Biochemist: Which surface does this nanobody cover on its target, an Arm DNA-binding domain-containing protein from Flavobacteriales?

The target sequence is MEIHKLNLLFIISRSRTNKQGLAPINCRLTYKEQRKQFATGLFIKPIHWQNSEQRAHPPNEENNFINTQVSLIQKALFTFYSSKIRNKI

The starting nanobody is QVQLVETGGGLVQPGGSLKLSCAASGSILSNSNVGWYRQAPGKQRELVATMFLAGGTISEDSVKGRFTISRDNAKNTVYLQMNSLKPEDTAVYYCNAMTASGGGEEYWGQGTQVTVSS

Co-folded model of the target and the binder:
């Protein structure tokens, strides 16, 4: 039995905010005590990021797109890592 | 009805290179997270590399620096460039797409065999 938990944390790099006022969003993935971080390719105005909820706010076209992409990243990684005993084709 | 078809697998010597292609029968890849997975005999399927719609990528540690995922939305195709191949890379490689629409519909190819042997 494997009791390893996948943890995802989306991190705003405020120090890398561009001229349009947008900061990149990175994702930190922790699994089996190993940590890796990757750039999501998403950018957000830092004031719109709710770190405790791990989502963008307020609702608008840009923030809704960001939240959709965050949710899809989570689904893809959780599905694959959390269901290790299932072989899908 | 969308189908994903992998090509480019084969037998290669250690240190060699292969480029896998995954062609979609519909125009879904421009609105999808895409990825390559592999399954070796007797092992669970594992993530090799994923490219998200916004362009971010993640790769398995054992293939970092050696494998590169890319996509060409105009050709509705995703690629995996595999360099410096090792015997432990031997597996069936599967293409995956997860659409941004709906509840994240997921599509898989049937796989292509990659064998790395001296």
């Amino acid at each position: 039995m494997e009791i390893h938990k996948l943890n995802l944390l989306f991190i705003i790099s405020r120090s890398r905010t561009n001229k349009q006022g947008l900061a990149p969003i990175n994702c930190r993935l922790t699994y089996k005590e190993q940590r890796k971080q990757f750039a999501t390719g998403l950018f957000i105005k830092p004031i719109h990021w709710q770190n405790s909820e791990q989502r963008a706010h307020p609702p608008n076209e840009e923030n809704n797109f960001i939240n959709t992409q965050v949710s899809l990243i989570q689904k893809a990684l959780f599905t694959f890592y959390s269901s290790k005993i299932r072989n899908k084709i | 009805q969308v189908q994903l078809v992998e090509t480019g697998g084969g037998l290669v010597q250690p240190g060699g290179s292969l480029k896998l292609s995954c062609a979609a029968s519909g125009s879904i890849l421009s609105n999808s997270n895409v990825g390559w997975y592999r399954q070796a005999p007797g092992k669970q399927r594992e993530l090799v590399a994923t490219m998200f719609l916004a362009g971010g990528t993640i790769s398995e540690d054992s293939v970092k620096g050696r494998f590169t995922i890319s996509r060409d939305n105009a050709k509705n195709t995703v690629y995996l460039q595999m360099n410096s191949l090792k015997p432990e890379d031997t597996a069936v490689y599967y293409c995956n797409a997860m659409t941004a629409s709906g509840g994240g519909e997921e599509y898989w190819g049937q796989g292509t065999q990659v064998t790395v042997s001296s």

Structural biologist: It covers a helical face, including target Gln69, Lys75 and Phe80, along with the strand carrying Phe38 and the loop from Thr40 to Leu42. Nothing here is measured: the structures are predictions, and every binding outcome is inferred from them. Numbering is sequential along each chain, with no antibody scheme.

Biochemist: Each variant builds on the template, the best design so far. What does Ala54 to Gly do in the binder's CDR2?

Structural biologist: Predicted affinity is lower. Alanine's methyl rests against target Gly41 and Leu42, and without it no reliable pose emerges. Glycine may both give up that packing and loosen the loop.

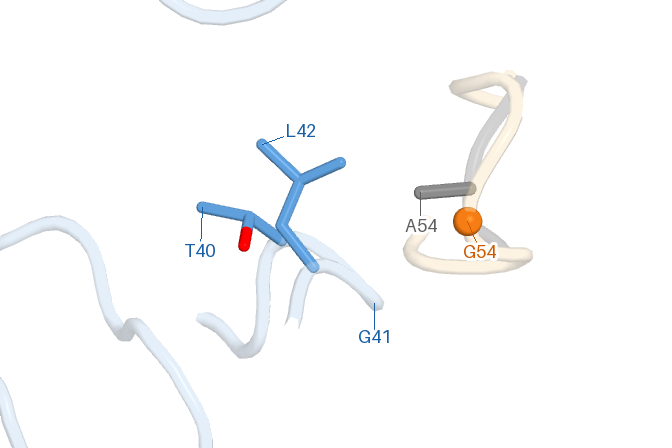
Ala54 to Gly near target Thr40, Gly41 and Leu42, with old side chains gray, new ones orange and target residues blue. The close-ups each come from a single predicted structure, whose polar contacts are dashed; the discussion ignores those that don't recur across predictions.

Biochemist: And Ala54 to Lys?

Structural biologist: That also lowers predicted affinity, and the binding mode is uncertain. A charge may be unwelcome where alanine meets nonpolar Leu42 of the target.

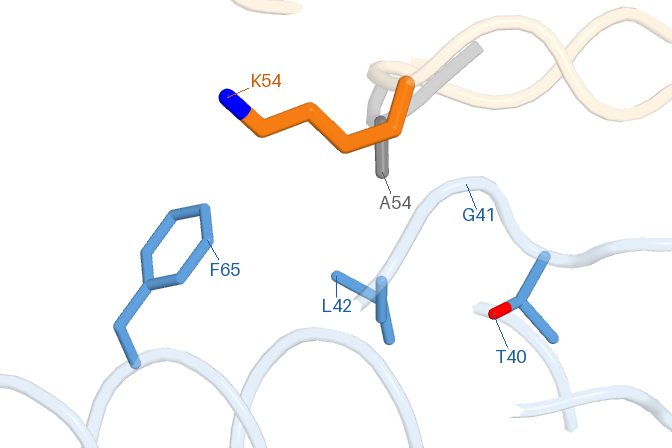
Ala54 to Lys near target Thr40, Gly41, Leu42 and Phe65.

Biochemist: What about Met98 to Gly, in CDR3?

Structural biologist: Affinity is predicted to be lower. Methionine lies against Lys75 and Ala76 on the target helix. Glycine has no side chain to cover that surface, which may be why the complex has no dependable arrangement.

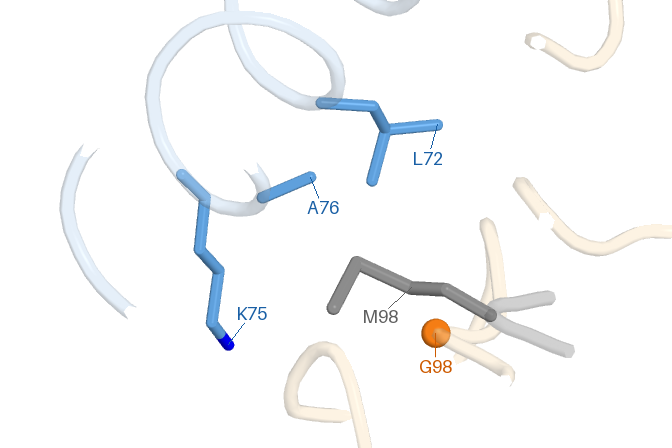
Met98 to Gly near target Leu72, Lys75 and Ala76.

Biochemist: How does Ala54 to Thr fare?

Structural biologist: It has lower predicted affinity, with no trustworthy pose to inspect. Threonine branches right beside the backbone, so it might crowd the target loop that alanine touches.

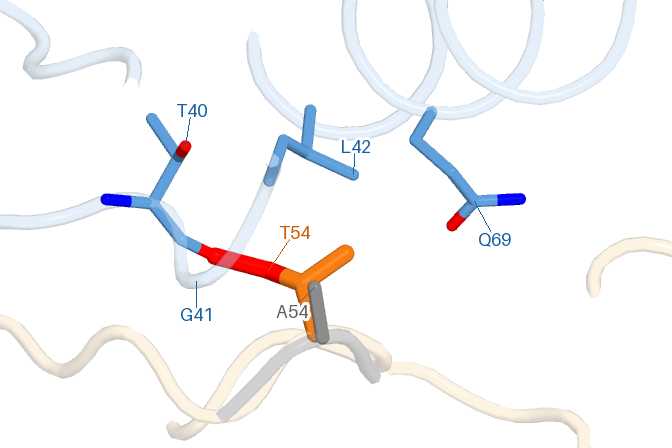
Ala54 to Thr near target Thr40, Gly41, Leu42 and Gln69.

Biochemist: And Ala54 to Leu?

Structural biologist: Predicted affinity is lower again, and the nanobody's placement is unresolved. Nonpolar character alone seems insufficient beside target Gly41 and Leu42; leucine's forked shape may fit poorly.

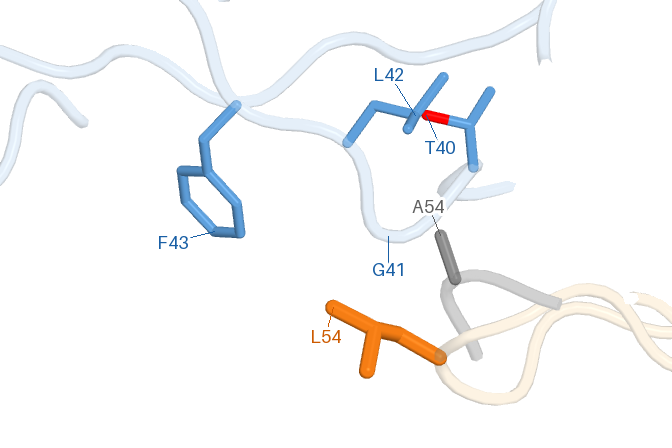
Ala54 to Leu near target Thr40, Gly41, Leu42 and Phe43.

Biochemist: What happens with Ile58 to Leu, also in CDR2?

Structural biologist: Predicted affinity is much higher, and this variant becomes the template. Isoleucine packs against target Phe38, while leucine keeps that contact and reaches Lys36 too. Moving the branch one carbon outward probably lets it lie better along the strand, where lysine's hydrocarbon stem can offer a nonpolar surface.

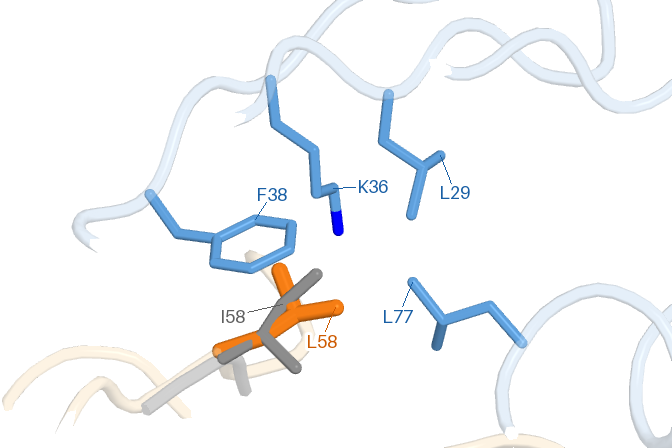
Ile58 to Leu near target Leu29, Lys36, Phe38 and Leu77.

Biochemist: What does Ala54 to Thr do on this template?

Structural biologist: It gives far lower predicted affinity. Threonine hydrogen-bonds to the backbone of target Thr40 and touches Leu42 and Gln69, in place of alanine's packing on Gly41 and Leu42. Binder Asn33 and Tyr37 gain hydrogen bonds to the backbone of target Leu72 and Phe80, respectively.

However, binder Gly56 loses its backbone-to-backbone bond with Thr40, and binder Gln44 loses its bond to the backbone of target Lys84. The nanobody seems to shift, and the new bonds apparently fail to compensate.

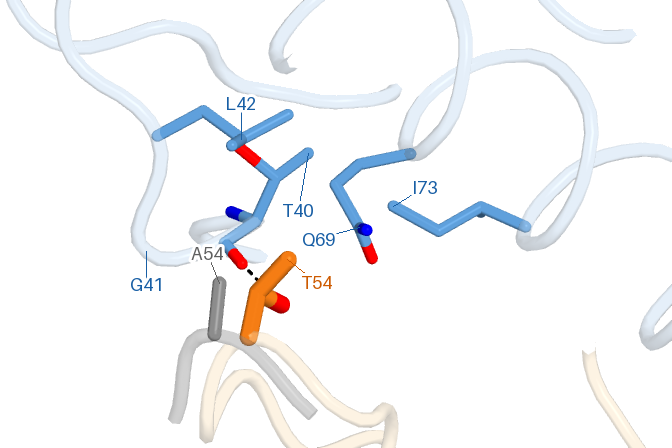
Ala54 to Thr near target Thr40, Gly41, Leu42, Gln69 and Ile73.

Biochemist: What about Gly104 to Tyr, in CDR3?

Structural biologist: Here predicted affinity is higher, so Tyr104 joins Leu58 in the template. Glycine only grazes target Leu72 and Lys75, whereas tyrosine packs against both. A broad ring suits leucine and the stem of lysine, which probably outweighs the loss of a hydrogen bond from binder Gly103's backbone to Lys75.

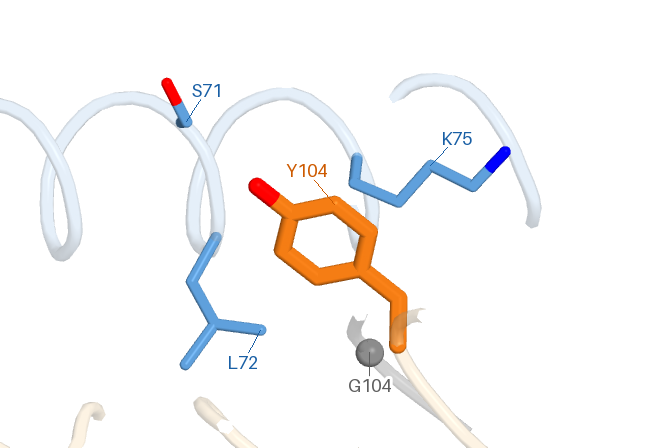
Gly104 to Tyr near target Ser71, Leu72 and Lys75.

Biochemist: And Ala100 to Ser, in the same loop?

Structural biologist: Predicted affinity is essentially unchanged, and the template stays. Alanine brushes target Thr68, Gln69 and Leu72, and serine just skims the last two. The added hydroxyl finds no hydrogen-bond partner on the target.

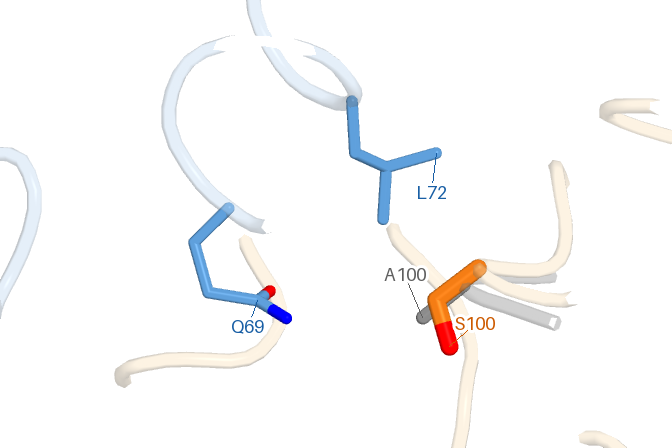
Ala100 to Ser near target Gln69 and Leu72.

Biochemist: How does Leu58 to Arg turn out?

Structural biologist: Predicted affinity is sharply lower, and no convincing pose remains. Arginine would replace leucine's nonpolar contact with target Phe38 and Lys36 while bringing a positive charge near that lysine. Both could contribute.

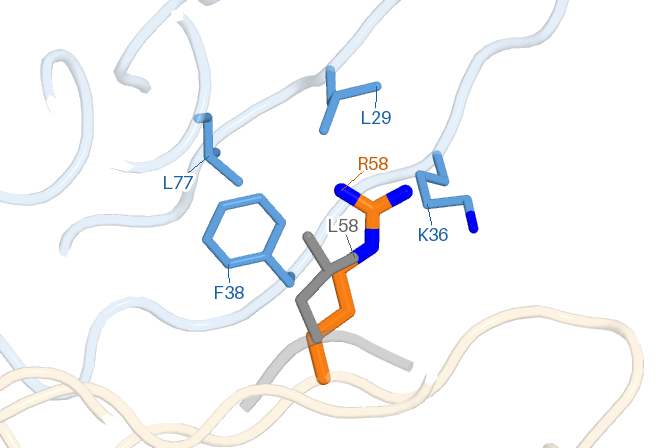
Leu58 to Arg, laid onto the template's pose, near target Leu29, Lys36, Phe38 and Leu77.

Biochemist: What comes of Leu53 to Thr, in CDR2?

Structural biologist: Higher predicted affinity, and Thr53 is carried forward with Leu58 and Tyr104. Leucine simply leans on target Gln69; threonine keeps the packing and adds a hydrogen bond to it. A hydroxyl is plausibly a better partner for glutamine's polar amide.

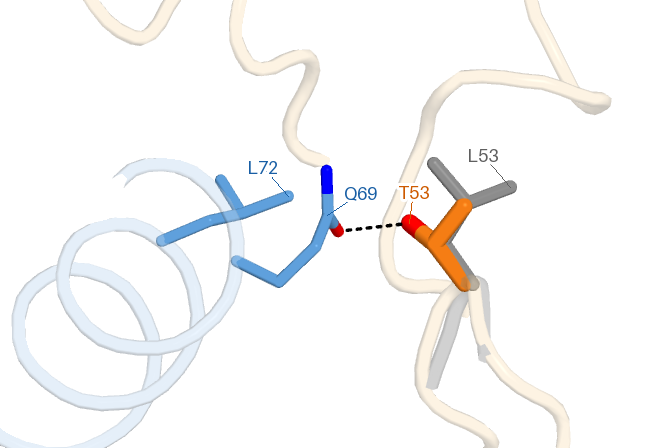
Leu53 to Thr near target Gln69 and Leu72.

Biochemist: What about Asn33 to Val, in CDR1?

Structural biologist: Predicted affinity stays about level, so Asn33 remains. Asparagine contacts target Leu72, and valine contacts Ala76 as well. The contacts don't explain why this extra nonpolar packing brings no gain.

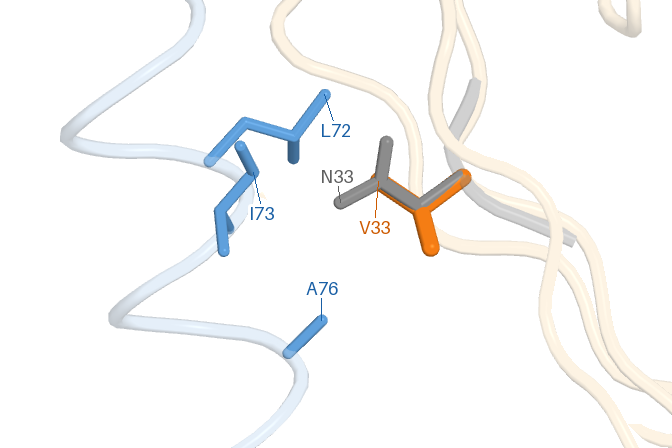
Asn33 to Val near target Leu72, Ile73 and Ala76.

Biochemist: And Ala54 to Gly on the current template?

Structural biologist: The variant has lower predicted affinity. This time there is a pose, in which glycine makes only faint contact with target Thr40, Gly41 and Leu42. That supports the idea that alanine's methyl supplies useful packing.

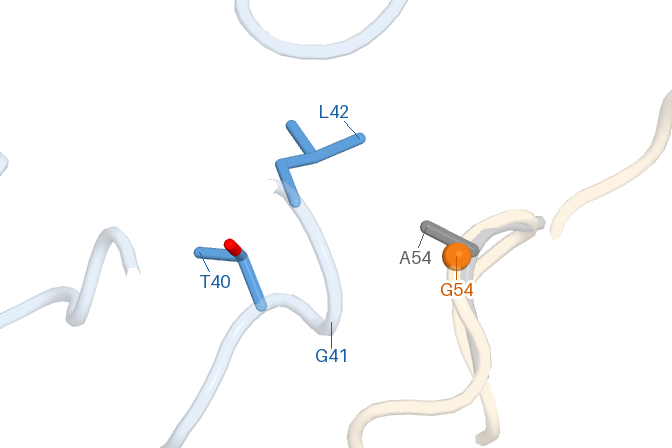
Ala54 to Gly near target Thr40, Gly41 and Leu42.

Biochemist: What does Thr99 to Ile do in CDR3?

Structural biologist: It leaves predicted affinity much the same and is not kept. Either residue scarcely reaches target Leu72, so a more hydrophobic side chain probably has little to gain.

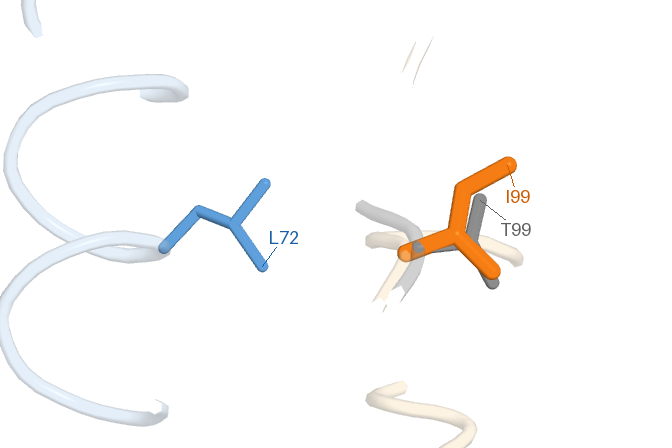
Thr99 to Ile near target Leu72.

Biochemist: And Tyr104 to Asp?

Structural biologist: That makes predicted affinity much lower. In the template, tyrosine spans target Ser71, Leu72 and Lys75. Aspartate touches only Lys75, forming a salt bridge. Binder Met98 also loses contact with Leu72, although binder Asn33 gains a hydrogen bond to that leucine's backbone. The charge pair seems a poor trade for covering this part of the helix.

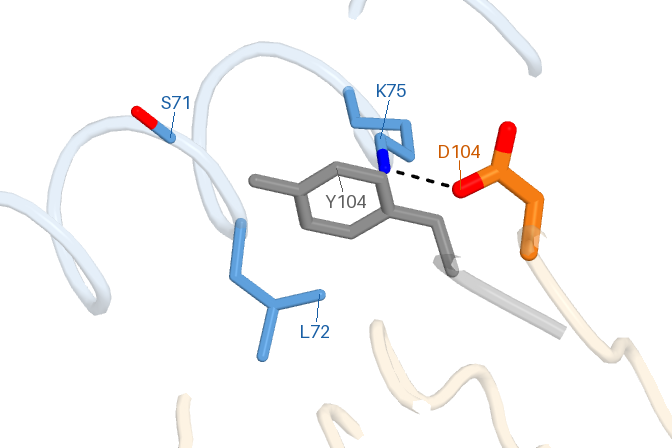
Tyr104 to Asp near target Ser71, Leu72 and Lys75.

Biochemist: What about Phe52 to Asp, in CDR2?

Structural biologist: Predicted affinity is far lower, with no credible pose. Phenylalanine contacts target Phe38 and Ile73, bridging strand and helix. Aspartate would remove the ring and put a charge against those hydrophobic residues.

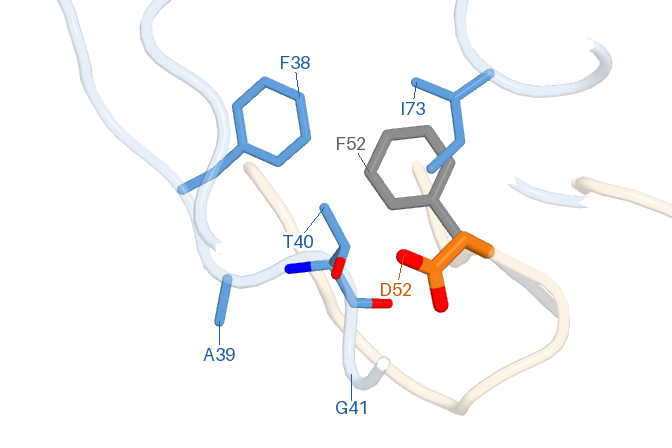
Phe52 to Asp, laid onto the template's pose, near target Phe38, Ala39, Thr40, Gly41 and Ile73.

Biochemist: And Phe52 to Ser?

Structural biologist: Again predicted affinity is much lower and the pose is doubtful. Serine is neutral, so charge alone cannot account for both results. Losing the large nonpolar contact with target Phe38 and Ile73 is the likelier shared cause.

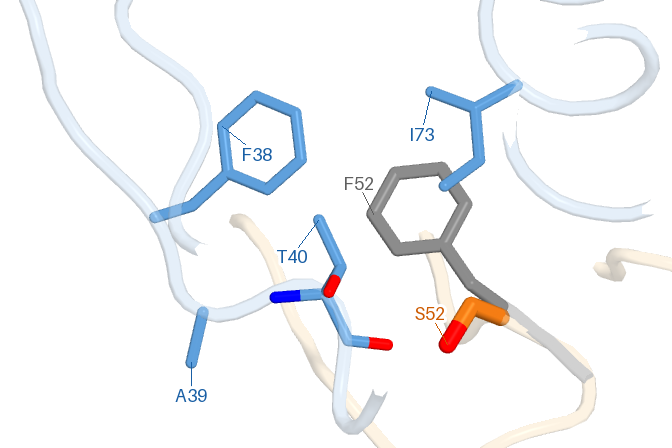
Phe52 to Ser, laid onto the template's pose, near target Phe38, Ala39, Thr40 and Ile73.

Biochemist: How does Ala54 to Met fare?

Structural biologist: Predicted affinity hardly changes, so the template keeps alanine. Methionine preserves the packing on target Gly41 and Leu42 and extends to Phe65. Size alone therefore doesn't explain the other results here. An uncharged, unbranched, flexible chain may fit where the others cannot, though lysine and leucine appear only on the starting design.

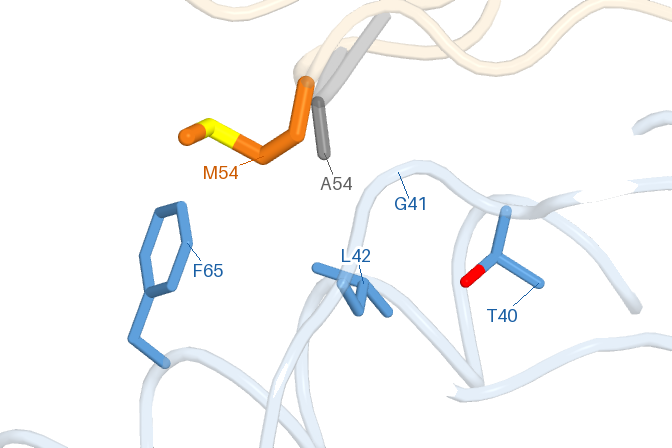
Ala54 to Met near target Thr40, Gly41, Leu42 and Phe65.

Biochemist: Which design is best overall?

Structural biologist: The one combining Ile58 to Leu, Gly104 to Tyr and Leu53 to Thr. Its predicted affinity is far higher than the starting nanobody's, and its interface is modelled with confidence.

Its sequence is QVQLVETGGGLVQPGGSLKLSCAASGSILSNSNVGWYRQAPGKQRELVATMFTAGGTLSEDSVKGRFTISRDNAKNTVYLQMNSLKPEDTAVYYCNAMTASGGYEEYWGQGTQVTVSS

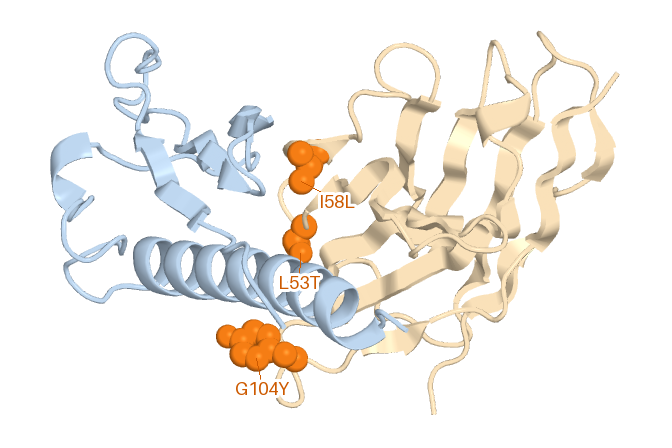
The whole final complex, with the target pale blue, the binder pale orange and the side chains that differ from the start as orange spheres.

Biochemist: So what does this target want from a binder?

Structural biologist: The predictions favor well-fitted nonpolar packing. Binder position 52 suits a large hydrophobic ring against target Phe38 and Ile73, and position 58 suits leucine against Lys36 and Phe38. On the helix, they favor Met98 across target Leu72, Lys75, Ala76 and Thr79, Tyr104 over Ser71, Leu72 and Lys75, and Thr53 hydrogen-bonding to Gln69. Position 54 takes alanine or methionine beside the target loop.

Other contacts are present but never mutated. Binder Tyr37 and Leu47 rest on target Phe80, binder Asp61 forms a salt bridge with Lys36, and binder Gly56 and Gln44 bond to the backbone of Thr40 and Lys84, respectively. The mutations at binder positions 33, 99 and 100 make little difference.

The predictions argue against small polar residues at binder position 52, arginine at 58, glycine at 98, aspartate at 104, and glycine, lysine or branched side chains at 54. They favor a new polar bond when it adds to the existing packing, as with Thr53, and disfavor one that comes at the packing's expense, as with Asp104.